The target is a DUF7344 domain-containing protein from Natrialbaceae.

Target sequence: MTDDGDGRDGPDCSPSPDGDRQARIDELLAALADVRRRYVLYYLRNEHQASLTETARQVAAWDCDRSPSAVRDETLEGVEIELYHVHLPMLEEADVLEYDERSEQLVFRDPPSLVECCLDQCLDGDLEE

Starting binder sequence: SREEREKLREELKEAARKYRDEGKRYALGELLMVAQEFGDVEAMLFIYAQYVRLKAMSREVAIKFARKLIDDPNVEELIDEIMRE

Backbone model:
Amino acid sequence: MTDDGDGRDGPDCSPSPDGDRQARIDELLAALADVRRRYVLYYLRNEHQASLTETARQVAAWDCDRSPSAVRDETLEGVEIELYHVHLPMLEEADVLEYDERSEQLVFRDPPSLVECCLDQCLDGDLEE
Amino acid sequence: SREEREKLREELKEAARKYRDEGKRYALGELLMVAQEFGDVEAMLFIYAQYVRLKAMSREVAIKFARKLIDDPNVEELIDEIMRE
């Protein structure tokens, strides 16, 4: 309901709060709709801050069901490239992490409860056999 | 075919210009993954230049990744040429 435009000075734009909330929900759910993006968030929720390479190693380890020390260099590089070009941009746009290019550090941005709940519900299915 | 590959290349470059203009860094990343899968070095270099124009990536970072993905000693010069248009 936005018909309160008379008598106002400012621009005639009234963004709908409900539309903004729904778009935000869609954005958050889209960020979670990839297992590697969820792996990034599981790792950073625990570590709070980690390098891109450290994060990629753990993601690759979960992808391959191996310990991080057993991840091959080729696999690590491929995961790192995909994270940097595709997944990190989506996660930053969703404001659930921040990437500092100079230090190459990822910093967890405490996400909304929707994201926390989704991660909690997906965790067993993602990381258990 | 060569004609199909050249058509794909031009479509990738056109899409990259569109996503650059729209500020869609994620979409540029997906285009890059497609270009890499087809081994289209020219499209890959073009996309990295759009990343730099968008300021989504520094020139130095773009060259770093391009060197990992592209086996060409002139990657830096080629990106710089594209940046000059």

All structures and binding effects here are computed predictions, not experimental measurements.

## Round 1: L69Y

What does L69Y do to the starting binder's affinity?

Result: Predicted affinity falls sharply, so the starting design remains the current lead. L69, in binder helix 4, rests against target I81. With tyrosine, no reliable binding pose emerges, perhaps because the larger, more polar ring fits that spot poorly.

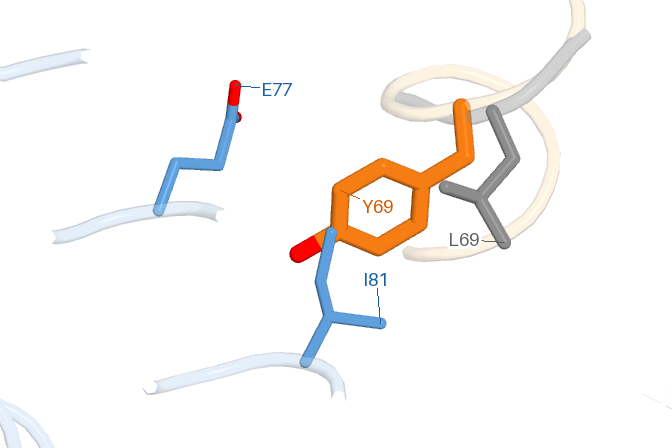
L69Y overlaid on the starting pose near target E77 and I81, with the old side chain gray, the new one orange and target residues blue. Only one of the repeated predictions is pictured each time, with dashes for its possible hydrogen bonds; some don't hold up in repeat predictions, and the text doesn't count them.

## Round 2: R25A/Y26W

How does R25A/Y26W change binding?

Result: It leaves predicted binding as is, and is not kept. In binder helix 2, A25 gives up arginine's contact with target P89 and salt bridge to E92, and only grazes H85. W26 keeps target M90 but loses V86. Binder Y51 gains a hydrogen bond to the target's H85 backbone, so gains and losses may cancel.

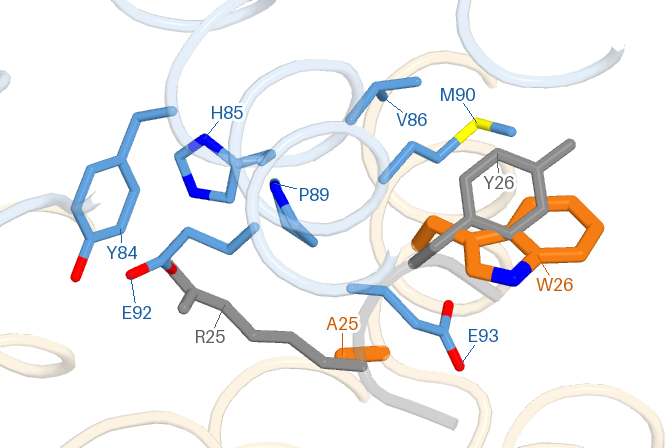
R25A/Y26W near target H85, V86, P89, M90 and E92.

## Round 3: K68I

Would K68I bind better or worse than the current lead?

Result: Neither; it is predicted to bind about the same. In binder helix 4, isoleucine lies against target E77, which lysine only brushed. A hydrophobic side chain probably gains little from a charged partner.

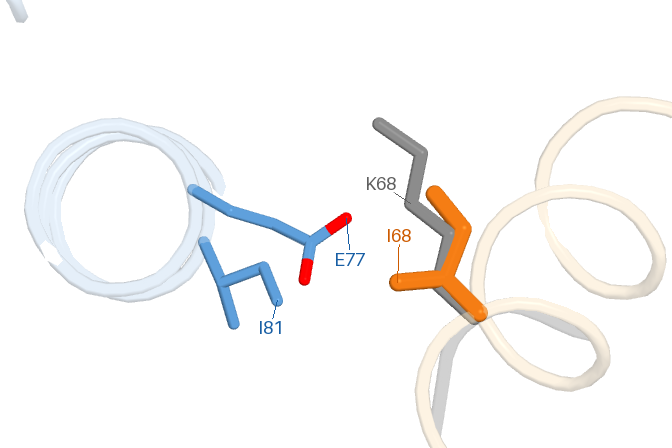
K68I beside target E77 and I81.

## Round 4: R25G

How does R25G fare against the current lead?

Result: It fares worse in the prediction. Glycine loses target P89 and E92, and binder Y26 slips off target M90. Since alanine was tolerated, albeit alongside Y26W, glycine's tendency to loosen a helix may matter more than the missing salt bridge.

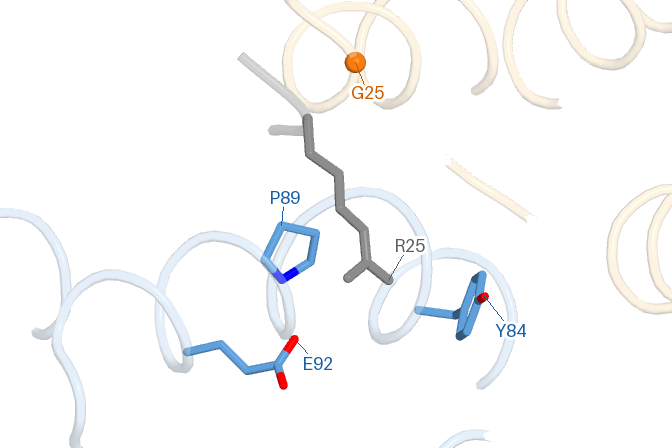
R25G with target Y84, P89 and E92.

## Round 5: E30K/K64E

Following E30K/K64E, how does the binder compare?

Result: It is predicted to bind worse. Position 30, in binder helix 2, still touches target V86. In helix 4, K64E replaces a salt bridge to target E104 with two neighbouring negative charges, and binder V61 loses target E101. Repulsion is a plausible cause, though this round cannot separate the edits.

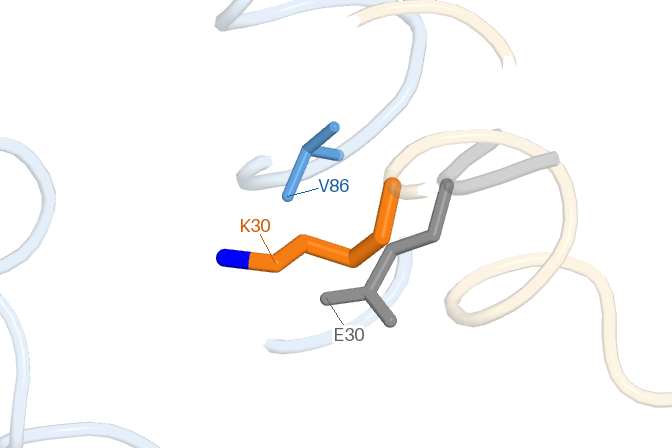
E30K beside target V86.

## Round 6: Y26W/Q36K

What effect does Y26W/Q36K have on affinity?

Result: Predicted affinity increases, and this becomes the current lead. In binder helix 2, W26 again keeps target M90 and loses V86, while neither glutamine nor lysine at 36 makes a steady contact. Binder M33 newly reaches target E82. These contacts do not clearly explain the gain, and neither edit can take sole credit.

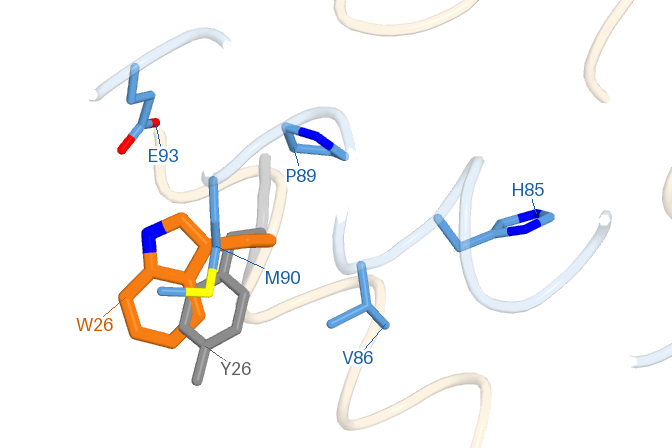
Y26W among target H85, V86, P89, M90 and E93.

## Round 7: F65W

How does F65W alter binding?

Result: It boosts predicted binding and joins Y26W/Q36K in the current lead. Phenylalanine, in binder helix 4, lies against target I81, Y84 and H85. Tryptophan keeps all three and adds L52 and E80. Its broader ring probably covers this patch more fully, outweighing binder V61's lost contact with target Y84.

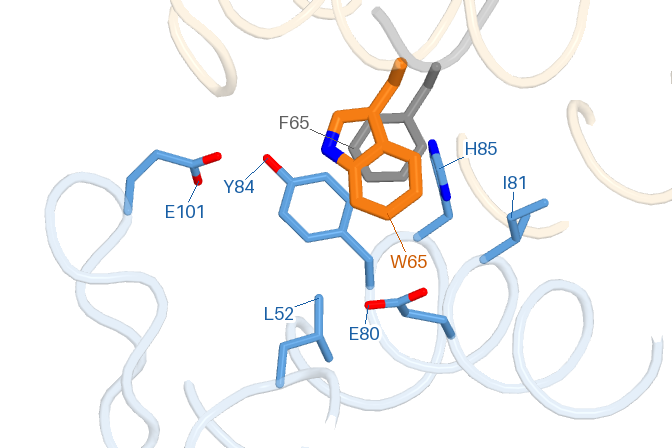
F65W against target L52, E80, I81, Y84 and H85.

## Round 8: E30V/Y51S

Would E30V/Y51S bind better or worse than the current lead?

Result: Far worse, by prediction. Binder V30 still meets target V86, but serine in helix 3 loses the tyrosine's contact with target H85. Binder M33 also leaves H85, and W65 leaves target L52. Removing a ring beside the histidine may undermine the surrounding packing, although valine could contribute too.

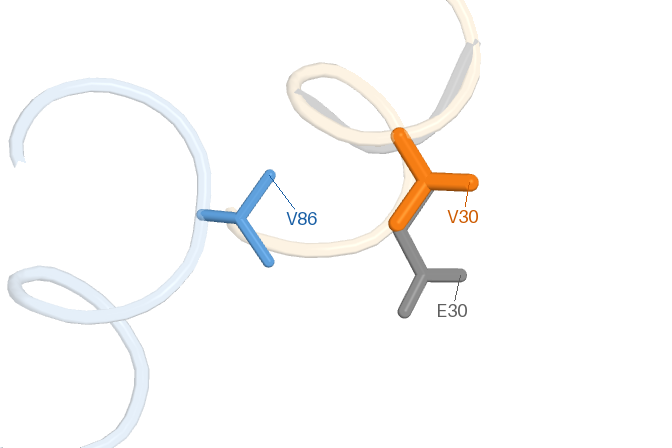
E30V beside target V86.

## Round 9: W26Y/W65Y

How does W26Y/W65Y fare against the target?

Result: It is predicted to fare worse than the current lead. Binder position 26 touches target M90 either way, but Y65 cannot match tryptophan's reach to L52 and E80. Binder V61 regains target Y84, while M33 loses I81. This fits a preference for the larger ring at 65, without isolating it.

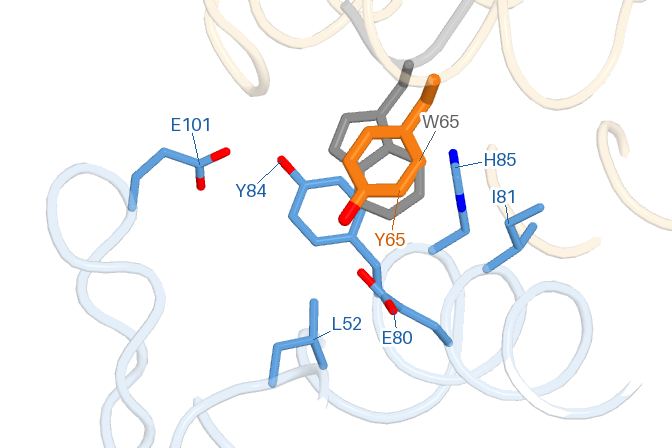
W65Y with target L52, E80, I81, Y84 and H85.

## Round 10: M44I

After M44I, how does binding compare with the current lead?

Result: Predicted binding is comparable. Neither side chain at this position in binder helix 3 steadily touches the target. Binder K36 settles against target I81, with no evident benefit.

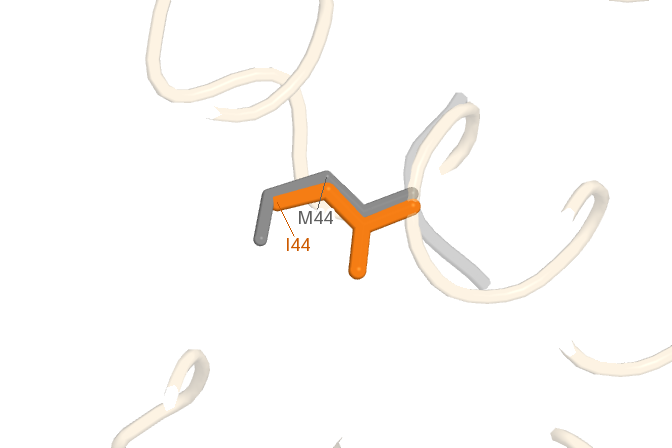
M44I, with no target residue close enough to show.

## Round 11: E30D/M57E

What does E30D/M57E do to affinity?

Result: Predicted affinity decreases. The shorter binder D30 scarcely reaches target V86. In a binder loop, E57 trades methionine's packing against target Y84 for a hydrogen bond, and brings a negative charge near target E101.

Binder Y51 and K55 gain hydrogen bonds to target Y84, and K55 pairs with E101. However, binder R25 loses its salt bridge to target E92, while M33's contact and Y48's hydrogen bond with target H85 disappear. The new polar contacts apparently cannot repay those losses.

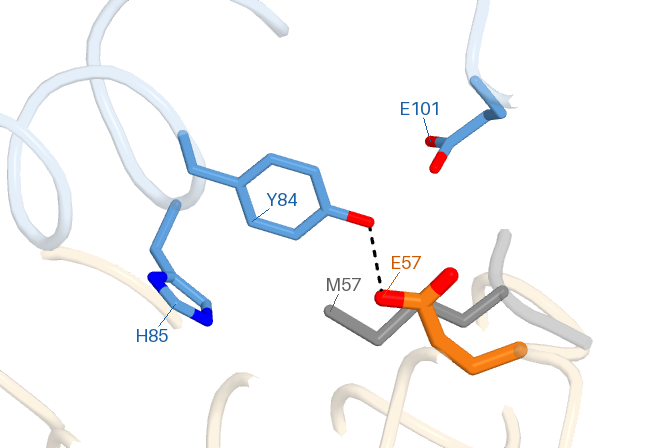
M57E near target Y84, H85 and E101.

## Round 12: E30Y/K68G

How does E30Y/K68G change binding?

Result: It erodes predicted binding. Binder Y30 still touches target V86, and G68 loses only a faint contact with target E77. The contacts explain little; glycine may loosen helix 4, or tyrosine may be too bulky at 30.

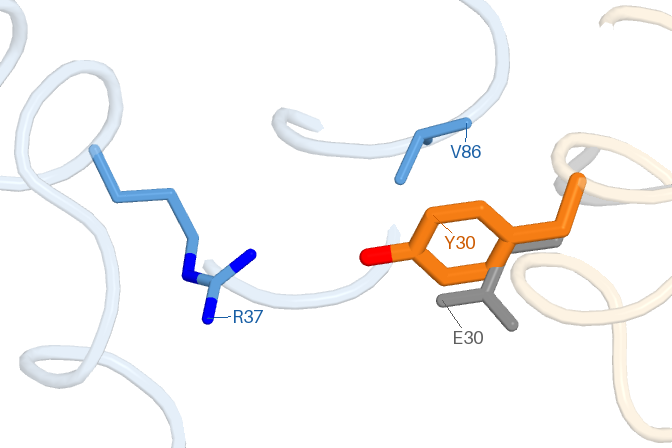
E30Y near target R37 and V86.

## Round 13: E30K

Would E30K alone bind better or worse than the current lead?

Result: Neither, according to the prediction. Lysine meets target V86 as glutamate did, suggesting that the side chain's carbon stem matters more than its charge. This points to K64E as the likelier cause of round 5's loss, though the lead has since changed.

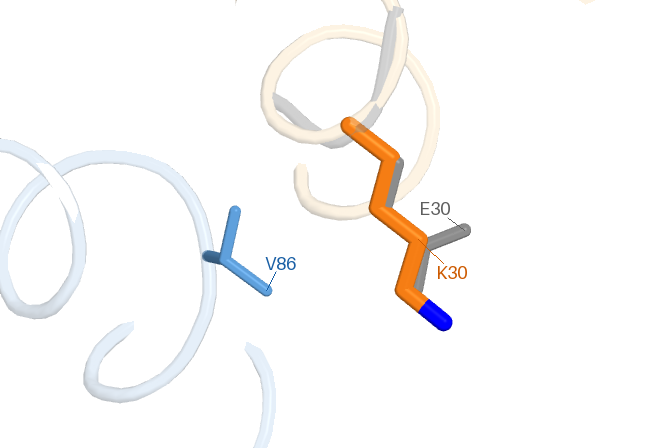
E30K next to target V86.

## Round 14: K36L

How does K36L fare against the current lead?

Result: About equally in predicted binding. Leucine, in binder helix 2, nestles against target I81, which lysine only skimmed. Binder M33 loses target H85 and W65 loses L52, possibly offsetting the new hydrophobic contact.

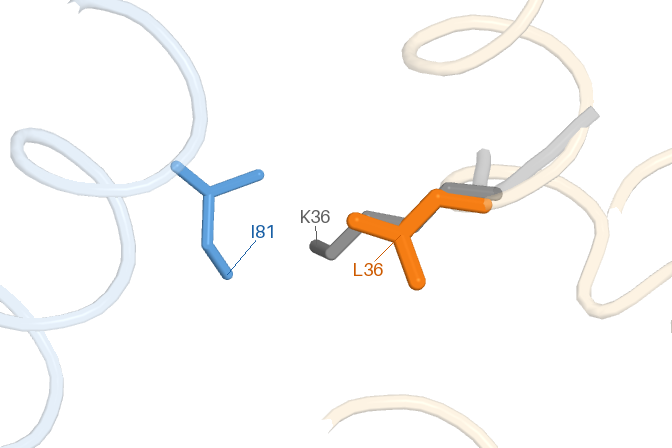
K36L beside target I81.

## Round 15: E6R

Following E6R, how does the binder compare?

Result: It is predicted to bind comparably. This position in binder helix 1 has no steady target contact before or after, which probably explains why reversing its charge matters little.

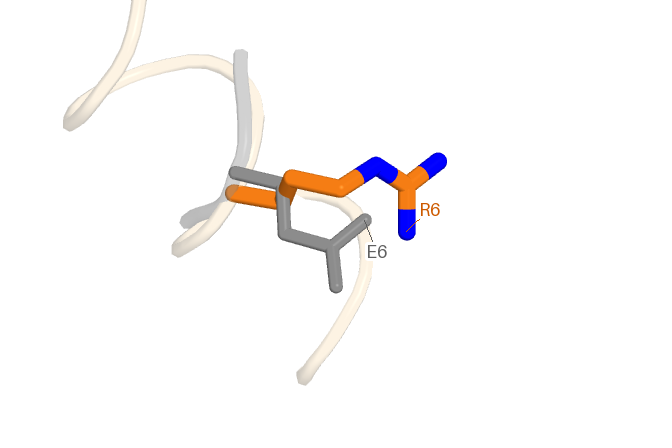
E6R, with no target residue near enough to draw.

## Round 16: E30N/L32F

What effect does E30N/L32F have on affinity?

Result: Predicted affinity decreases. In binder helix 2, N30 keeps target V86 and F32 keeps H85. Binder K36 gains target I81, but M33 loses H85 and W65 loses L52. Those same losses were tolerated in round 14, so they are an incomplete explanation. Phenylalanine may crowd the histidine, or asparagine may weaken the helix.

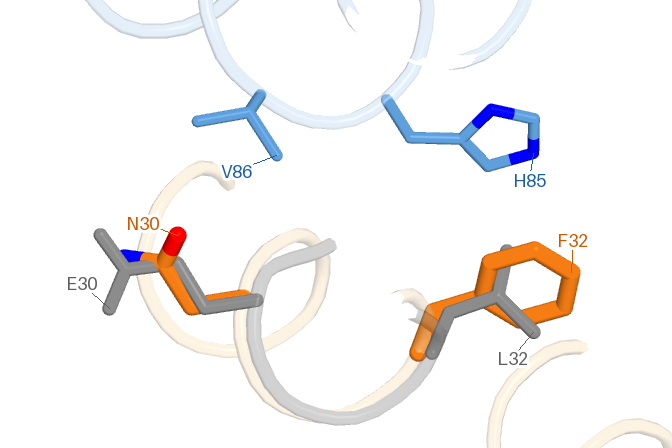
E30N/L32F with target H85 and V86.

## Round 17: I63V

How does I63V affect binding?

Result: It leaves predicted binding unchanged. The edit trims one carbon from a side chain in binder helix 4, and neither version makes a lasting target contact.

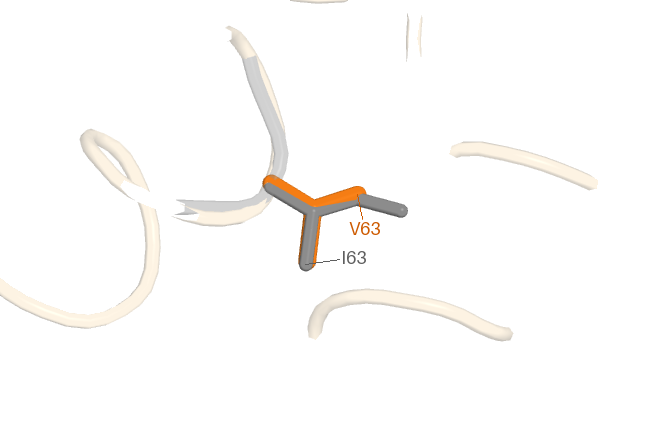
I63V, with no target residue close enough to appear.

## Round 18: A27K

Would A27K bind better or worse than the current lead?

Result: It is expected to bind about the same. Although position 27 lies in binder helix 2 beside W26, neither alanine nor lysine engages the target, so the added charge seems to find no partner.

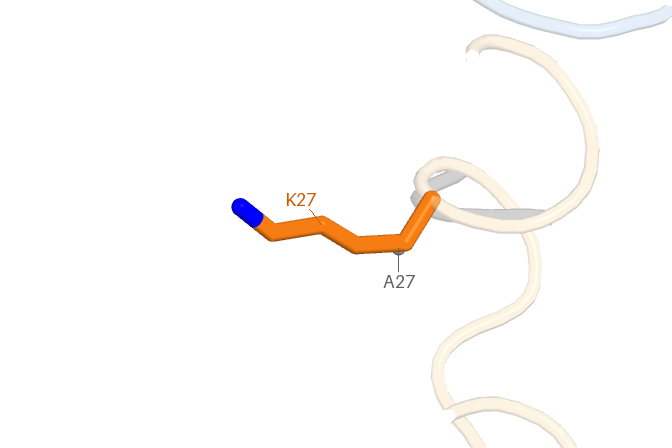
A27K, with no target residue in range to draw.

## Round 19: R25L

How does R25L fare against the current lead?

Result: It fares about equally in the prediction, and is not kept. Leucine preserves the contact with target P89 but drops the salt bridge to E92. Together with alanine and glycine, this suggests that binder position 25 needs a helix-friendly residue more than a charge.

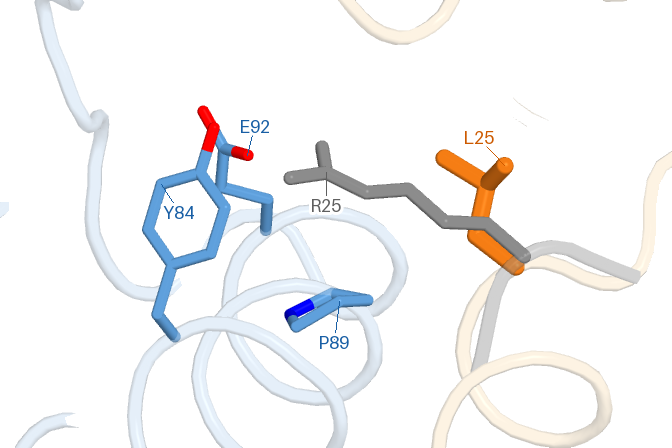
R25L with target Y84, P89 and E92.

## The final design

The best design comes from round 7 and carries Y26W/Q36K/F65W. It is predicted to bind far better than the start, with a confidently modelled interface.

Final binder sequence: SREEREKLREELKEAARKYRDEGKRWALGELLMVAKEFGDVEAMLFIYAQYVRLKAMSREVAIKWARKLIDDPNVEELIDEIMRE

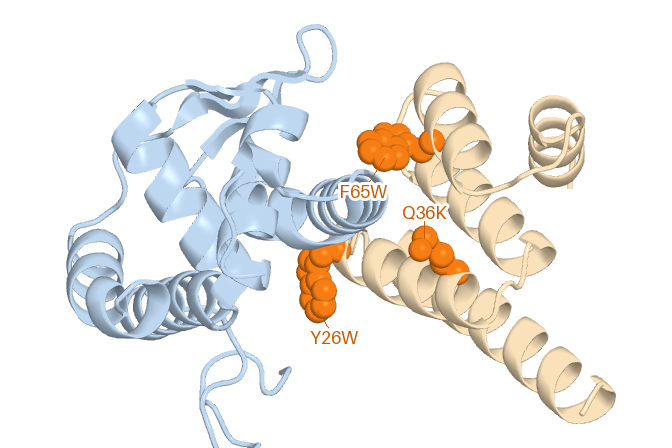
The final complex, with the target pale blue, the binder pale orange and side chains that differ from the start as orange spheres.

## What this target wants

The predictions favor close packing around target I81, Y84 and H85. Tryptophan at binder position 65 is the best-supported gain, spanning all three and reaching L52 and E80. Binder L32, M33, Y48 and Y51 surround target H85, with Y48 supplying a hydrogen bond. Leucine suits binder position 69 against target I81, and the nonpolar M57 covers target Y84.

At the edges, the predictions favor a positive charge at binder 64, opposite target E104, and W26 against target M90, though the latter improved the design only together with Q36K. Binder 30 accepts glutamate or lysine against target V86, and 25 accepts arginine or leucine against target P89.

They disfavor tyrosine at binder 69 and glycine at 25. On the less certain evidence of paired edits, they also disfavor shrinking Y51, enlarging L32, glycine at 68, and acidic side chains facing target E101 or E104.